The target is the copper chaperone PCu(A)C from Sphingorhabdus sp.

Target sequence: LVMALPIVAMTLSSCGRAPELRVNDAVVILSPVDSNPAALYFTIHGGPEKVYLNSVLSRSVIRSEVHESKVDPKTGMVTMEPTRKIEIPAKGTVEFKRGGKHVMLWGVNRPARQLKELEAEFIFSNGDRIIVDAEVRAATAGDADKKDAHSGH

Starting minibinder: MDFKMAIFEIKGKGGITVNGEIEVEGGKLLADFFIKTPSKFQMFMDEYPNDSYESLEKAIKLFVKVLKKNGIDVSEEEILNDLEYYDEDDDE

Folding the sequences together gives this model.
């Protein structure tokens, strides 16, 4: 009760100081092919100091791998190569999106598919762990009707 | 385009699987191709600004070149004949 006054220190306010490390807009895109991994996309906003994303884990999957894109100079196709660390610059933004960086998720379990939600844990080099709920979306062909073999000419 | 997704999967000798997922999204054609062996997983991606059958054919032709470079004898015709086409999701 007596401590209610010191709130005046409030004025020093941390407003606008440094952004905190955070993860936003996490989404999992399921593959219509069961043997293919799902893709997890998100955006990481760096905090006051540089860190590395070391791993992304989920109890709802068998395995996860962080991948980074590489353009094959002969074909122009993007290939995905596993990587162990992604640098997150201080106060920077790192997007994980198609054609860039993403997390492959193997074996997304039935509860996550049914709830359309998956808990993802992001583990950083400074020991921070951030847990978010990712929306799980079926690929377009998941429950869609199959077209006839006329190929849609 | 008159499909939302096209999928193929061809299983070869030696435990090799070649598959692909071609999606039409926002007027673009997005192609993801996979080569799977007992010891290795490879993914290849391509994107075309037009969602046309010409783009689909280009994507498959390019992947066939990748297959040949990897010693995998799967032809463009085999892939085209294996494609299964899907419409947008229909909730009932």

All structures and outcomes described here come from computed models of the binding interface, and none was measured.

The first candidate changed binder Met45 to Leu, Tyr53 to Ser and Tyr86 to Lys. Met45, in strand 4, had paired its backbone with target Val78 and rested against Met80 and Arg98. Tyr86, in strand 5, had touched target Ala141 and Lys146, while helical Tyr53 had no lasting contact. The modelled interface deteriorated sharply, and the starting design remained the parent. No reliable pose emerged. Branched leucine may have fitted worse than flexible methionine, but the substitutions were not separated.

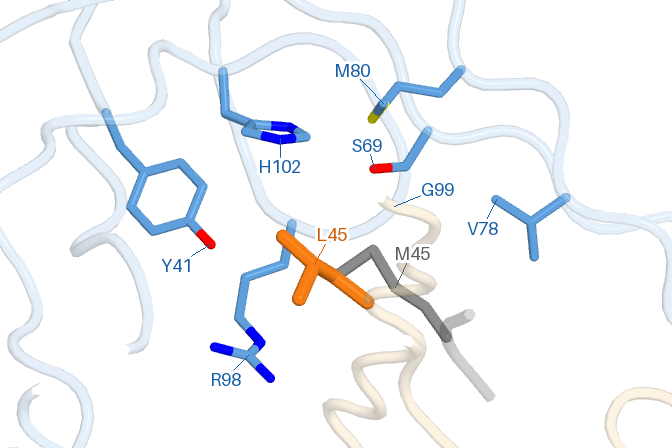
Binder Met45 to Leu near target Val78, Met80 and Arg98, with the old side chain gray, the new one orange and target residues blue. The close-ups each come from a single predicted structure, whose polar contacts are dashed; the text follows the consensus of the predictions, so the two can differ.

Next came Glu23 to Arg in strand 2, with Asp32 to Arg and Lys36 to Ala in strand 3. Glu23 had grazed target Thr140, Asp32 had formed a salt bridge with target Arg98, and Lys36 had hydrogen-bonded to target Ser35 and Asn36. A large deterioration followed, and the parent was kept. The binder could not be placed with confidence, plausibly because a positive charge now faced Arg98 and alanine lacked lysine's hydrogen-bonding side chain.

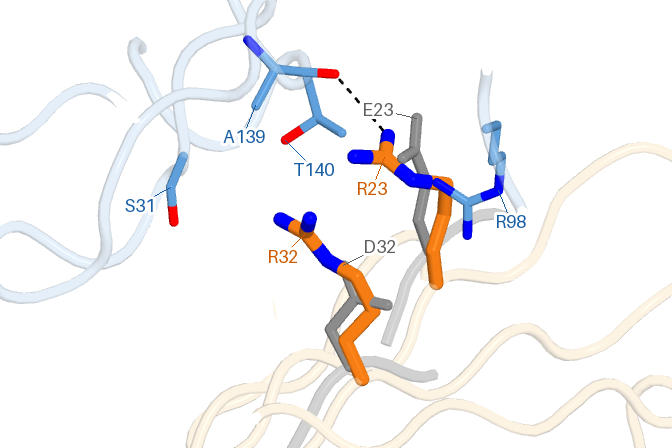
Binder Glu23 to Arg and Asp32 to Arg, with target Ser31, Arg98 and Thr140.

Another candidate combined Gly12 to Leu, Glu23 to Phe and Tyr86 to Trp. Gly12, in strand 1, had no steady partner, Glu23 had skimmed target Thr140, and Tyr86 had lain against target Ala141 and Lys146. The modelled interface improved, making this the parent. Phe23 settled against target Pro32 and Ala139, Trp86 met target Asp145 and Lys146, and Leu12 stayed unengaged. Broader aromatic packing probably helped, though neither ring could be credited alone.

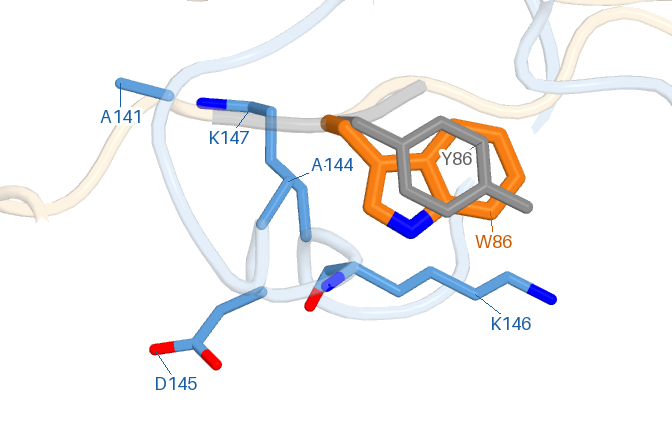
Binder Tyr86 to Trp beside target Ala141, Asp145 and Lys146.

Phe34 to Leu was paired with Glu84 to Trp. Phe34, in strand 3, had leaned on target Asn36, and Glu84, in strand 5, had made a salt bridge with target Lys146. The modelled interface deteriorated greatly, so both were dropped. With no dependable pose, the lost charge pair and the lost phenyl ring remained only possible causes.

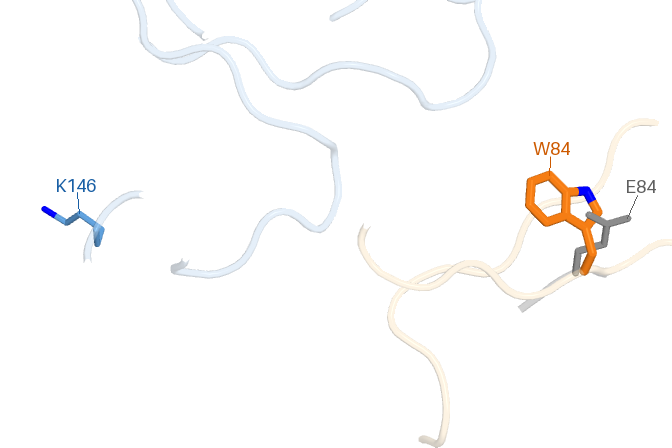
Binder Glu84 to Trp with target Lys146.

The following candidate carried Asp2 to Ser and Leu62 to Lys. Loop residue Asp2 had held target Lys147 through a salt bridge and a backbone hydrogen bond, while helical Leu62 had touched target Thr75 and Met77. The modelled interface was essentially unchanged, and the parent stayed. Ser2 only brushed target His150, but Lys62 still lay against Met77, suggesting that lysine's hydrocarbon stem could partly replace leucine.

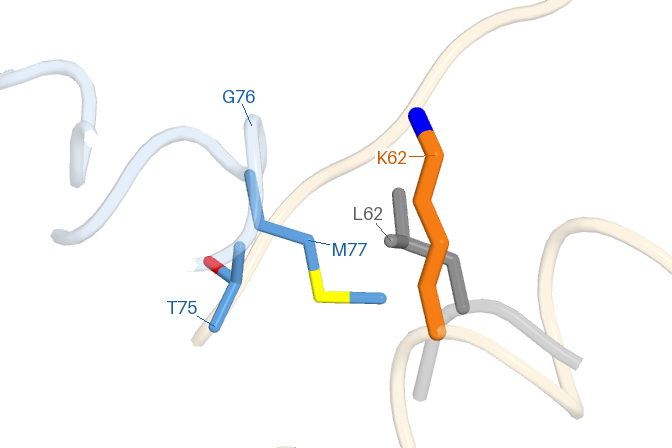
Binder Leu62 to Lys near target Thr75 and Met77.

Phe3 to Leu, Ala31 to Arg and Tyr85 to Arg were then tried together. Phe3, in a loop, had grazed target Lys147, with which Tyr85 in strand 5 shared a backbone hydrogen bond. The backbone of Ala31, in strand 3, had bonded to target Arg98. This candidate was discarded after a severe deterioration of the modelled interface. Its pose was uncertain, and repulsion between binder Arg31 and target Arg98 was just one possible explanation.

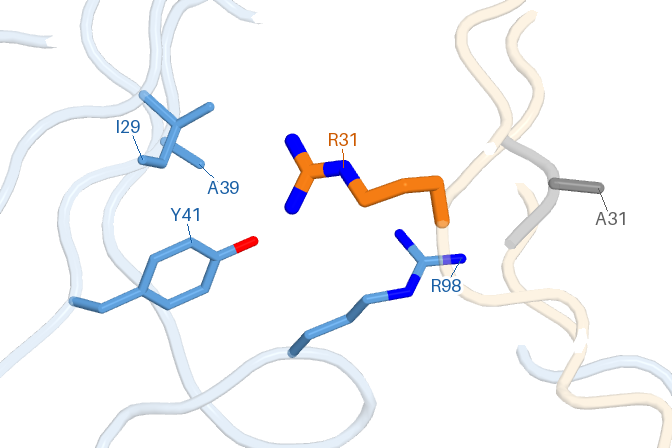
Binder Ala31 to Arg, overlaid on the parent's pose, near target Tyr41 and Arg98.

Asp32 to Gln, made alone, replaced the binder carboxylate that had paired with target Arg98. The modelled interface deteriorated markedly, and aspartate was retained. Gln32 still hydrogen-bonded to Arg98, but that arginine lost its contacts with binder Ala31, Met45 and Asp46. The short, charged side chain probably held Arg98 where these other residues could reach it.

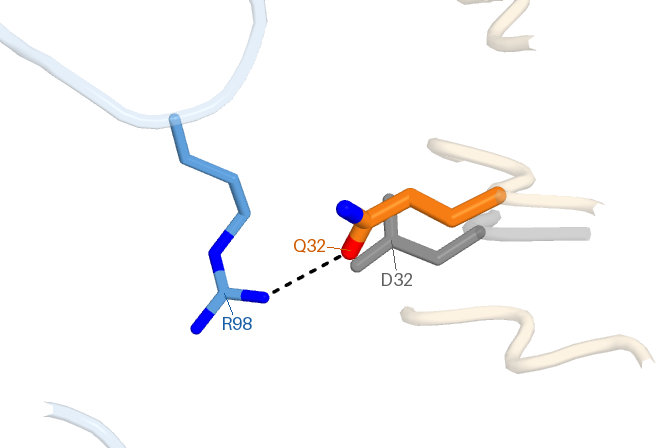
Binder Asp32 to Gln facing target Arg98.

The next substitutions were Ala31 to Ile and Glu88 to Tyr. Ala31 had bonded to target Arg98 through its backbone, and loop residue Glu88 had only just reached target Ala141. The modelled interface held about level, and neither was adopted. Ile31 preserved the bond, which did not involve its side chain. Tyr88 lay against target Gly142, Lys146 and Asp148, while binder Met5 lost target Thr140, so the added contacts brought no net gain.

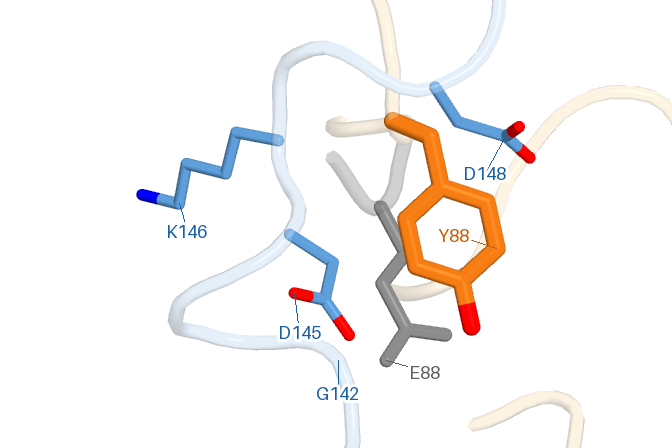
Binder Glu88 to Tyr near target Gly142, Lys146 and Asp148, with the parent overlaid on the new pose.

Trp86 to Leu removed the binder ring that had rested on target Asp145 and Lys146. The modelled interface deteriorated, so tryptophan stayed. The binder shifted, bringing Leu86 against target Pro32 and breaking the hydrogen bond from binder Asn19 to target Asn36. A broad aromatic side chain at position 86 seemed to help maintain the pose.

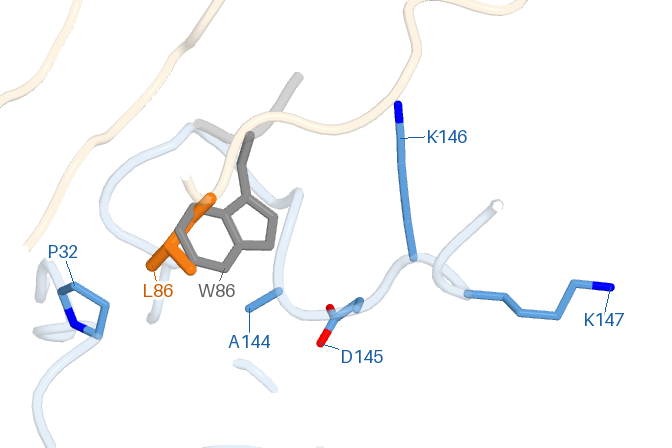
Binder Trp86 to Leu with target Pro32, Asp145 and Lys146.

Glu25 to Val, in strand 2, and Asp91 to Leu, in a loop, replaced acidic residues that had no stable target contact. The result was an improved modelled interface and a new parent. In an altered pose, Leu91 met target Thr140, and Val25 lightly touched target Ala139, Ala141 and Gly142. Nonpolar side chains probably suited this uncharged stretch better, though their separate contributions were unknown.

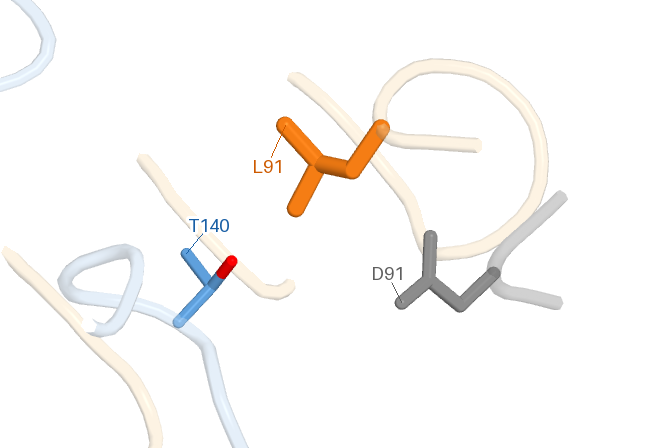
Binder Asp91 to Leu beside target Thr140, with the parent overlaid on the new pose.

Gly26 to Asp added a side chain at a binder loop position that had no regular partner. The modelled interface improved, and the substitution was carried forward. Asp26 nestled against target Gly142 and hydrogen-bonded to the backbone of target Asp143, while binder Val25 gained contact with target Thr140. These gains apparently outweighed the closeness of the two negative charges.

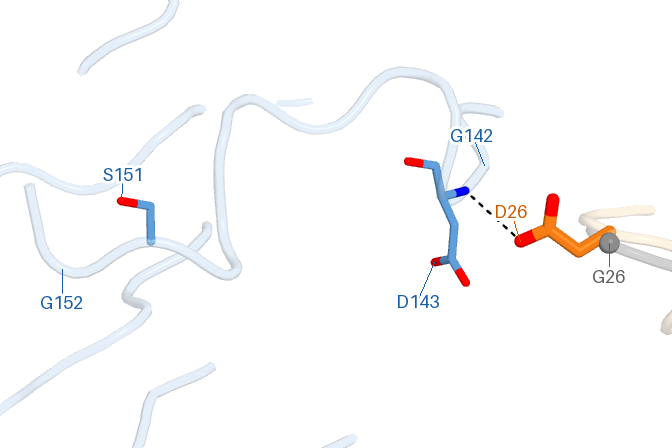
Binder Gly26 to Asp near target Gly142 and Asp143.

From that parent, Asp26 to Glu was combined with Leu30 to Asn. Asp26 had engaged target Gly142 and Asp143, and Leu30, in strand 3, had lain along target Arg98. The modelled interface deteriorated steeply, leaving the parent in place. Asn30 still touched Arg98 and added a hydrogen bond, but Glu26 found no steady partner, and binder Phe23 left target Pro32 and Ala139 for Arg98. Glutamate may have been too long for the loop contact, although either substitution could have been responsible.

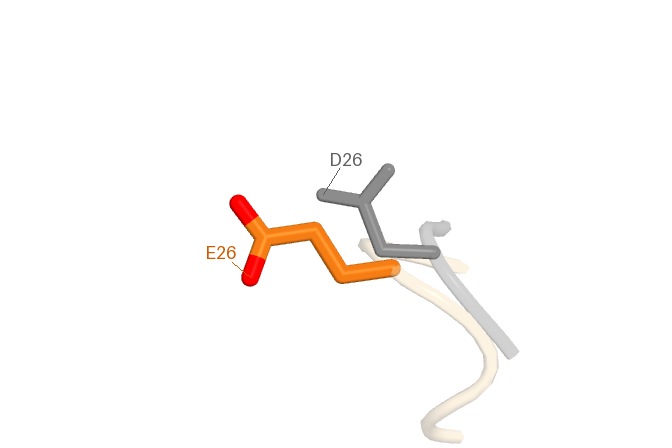
Binder Asp26 to Glu, with the parent overlaid on the new pose.

A further candidate joined Val25 to Asn with Phe63 to Ile. Val25 had contacted target Thr140, and helical Phe63 had pressed on target Met77. Both were set aside when the modelled interface deteriorated. Asn25 hydrogen-bonded to the backbone of target Ala139 and touched Gly142, whereas Ile63 made no lasting contact. The new polar bond may not have repaid the lost hydrophobic packing.

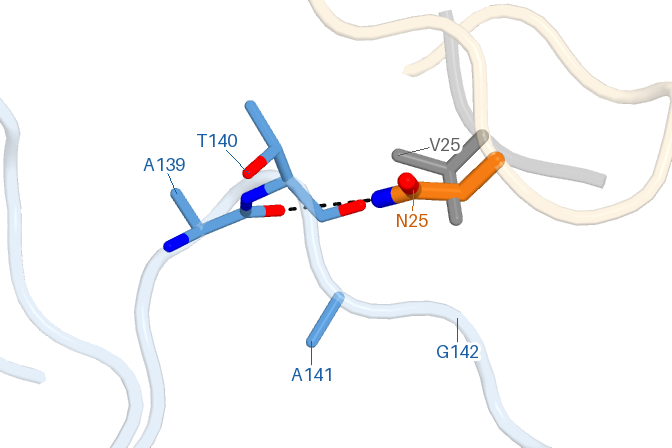
Binder Val25 to Asn alongside target Ala139, Thr140 and Gly142.

Leu30 to Glu and Phe63 to Glu put charges where the binder had rested against target Arg98 and Met77, respectively. The deterioration was large, and the parent stood. No trustworthy pose was found. Glu30 might have paired with Arg98, but placing a carboxylate beside nonpolar Met77 was plausibly costly.

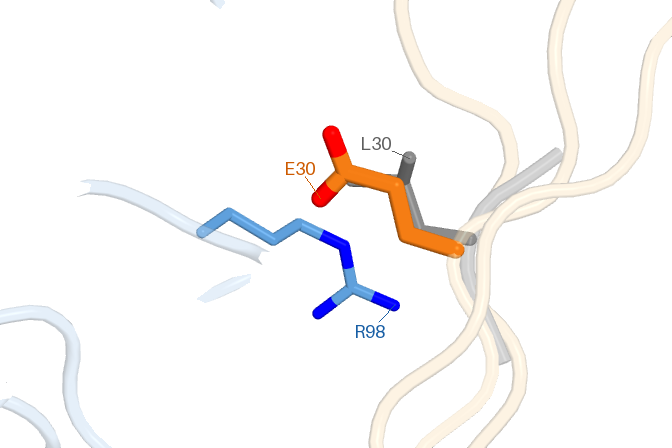
Binder Leu30 to Glu, overlaid on the parent's pose, with target Arg98.

Phe33 to Met, in strand 3, and Phe63 to Leu, in the helix, replaced rings that had both contacted target Met77. The modelled interface deteriorated heavily, and neither was kept. Both new side chains lacked steady contacts, and the binder shifted, separating its Asn19 from target Asn36 and its Met5 and Val25 from target Thr140. Hydrophobicity alone seemed insufficient around Met77, where aromatic shape probably mattered.

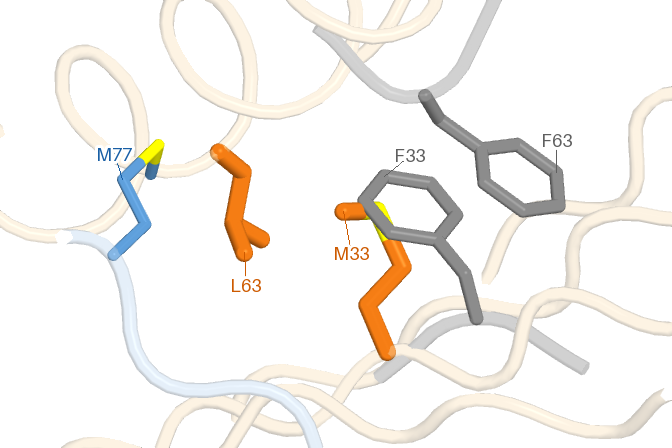
Binder Phe33 to Met and Phe63 to Leu with target Met77.

The best design carried Gly12 to Leu, Glu23 to Phe, Glu25 to Val, Gly26 to Asp, Tyr86 to Trp and Asp91 to Leu. Its interface was confidently predicted and greatly improved over the start.

Best design: MDFKMAIFEIKLKGGITVNGEIFVVDGKLLADFFIKTPSKFQMFMDEYPNDSYESLEKAIKLFVKVLKKNGIDVSEEEILNDLEYWDEDDLE

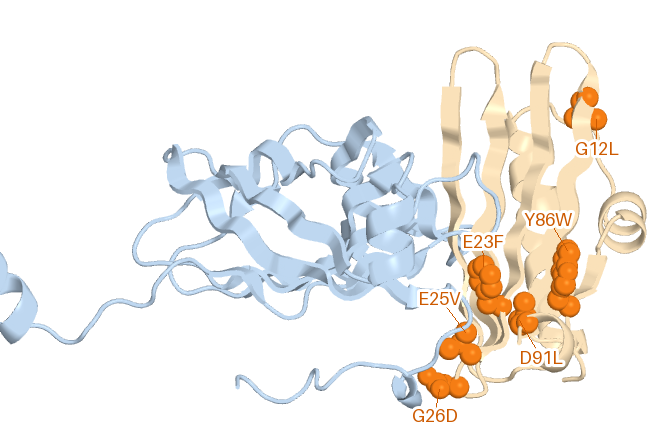
The final complex, with the target pale blue, the binder pale orange and side chains that differ from the start as orange spheres.

Against this target, the predictions favored a binder that surrounded target Arg98 with an acidic Asp32, the side chains of Leu30 and Met45, and backbone hydrogen bonds. They favored aromatic residues at binder positions 33 and 63 against target Met77. The best model also retained backbone pairing of binder Met43 and Met45 with target Met80 and Val78, binder Phe41 against target Pro37, Met104 and Trp106, and polar binder residues Asn19, Glu21 and Lys36 around target Asn36, though none of these was varied alone.

Predicted gains clustered around target Pro32 and Ala139 to Asp143, where the models favored a ring at binder position 23, nonpolar side chains at 25 and 91, and a short hydrogen-bonding aspartate at 26. Tryptophan fared better than leucine at 86, although it lay outside the final interface. The predictions argued against neutralizing Asp32 and, less certainly because those substitutions came in groups, against placing positive charge near target Arg98, lengthening Asp26 or removing the rings beside target Met77.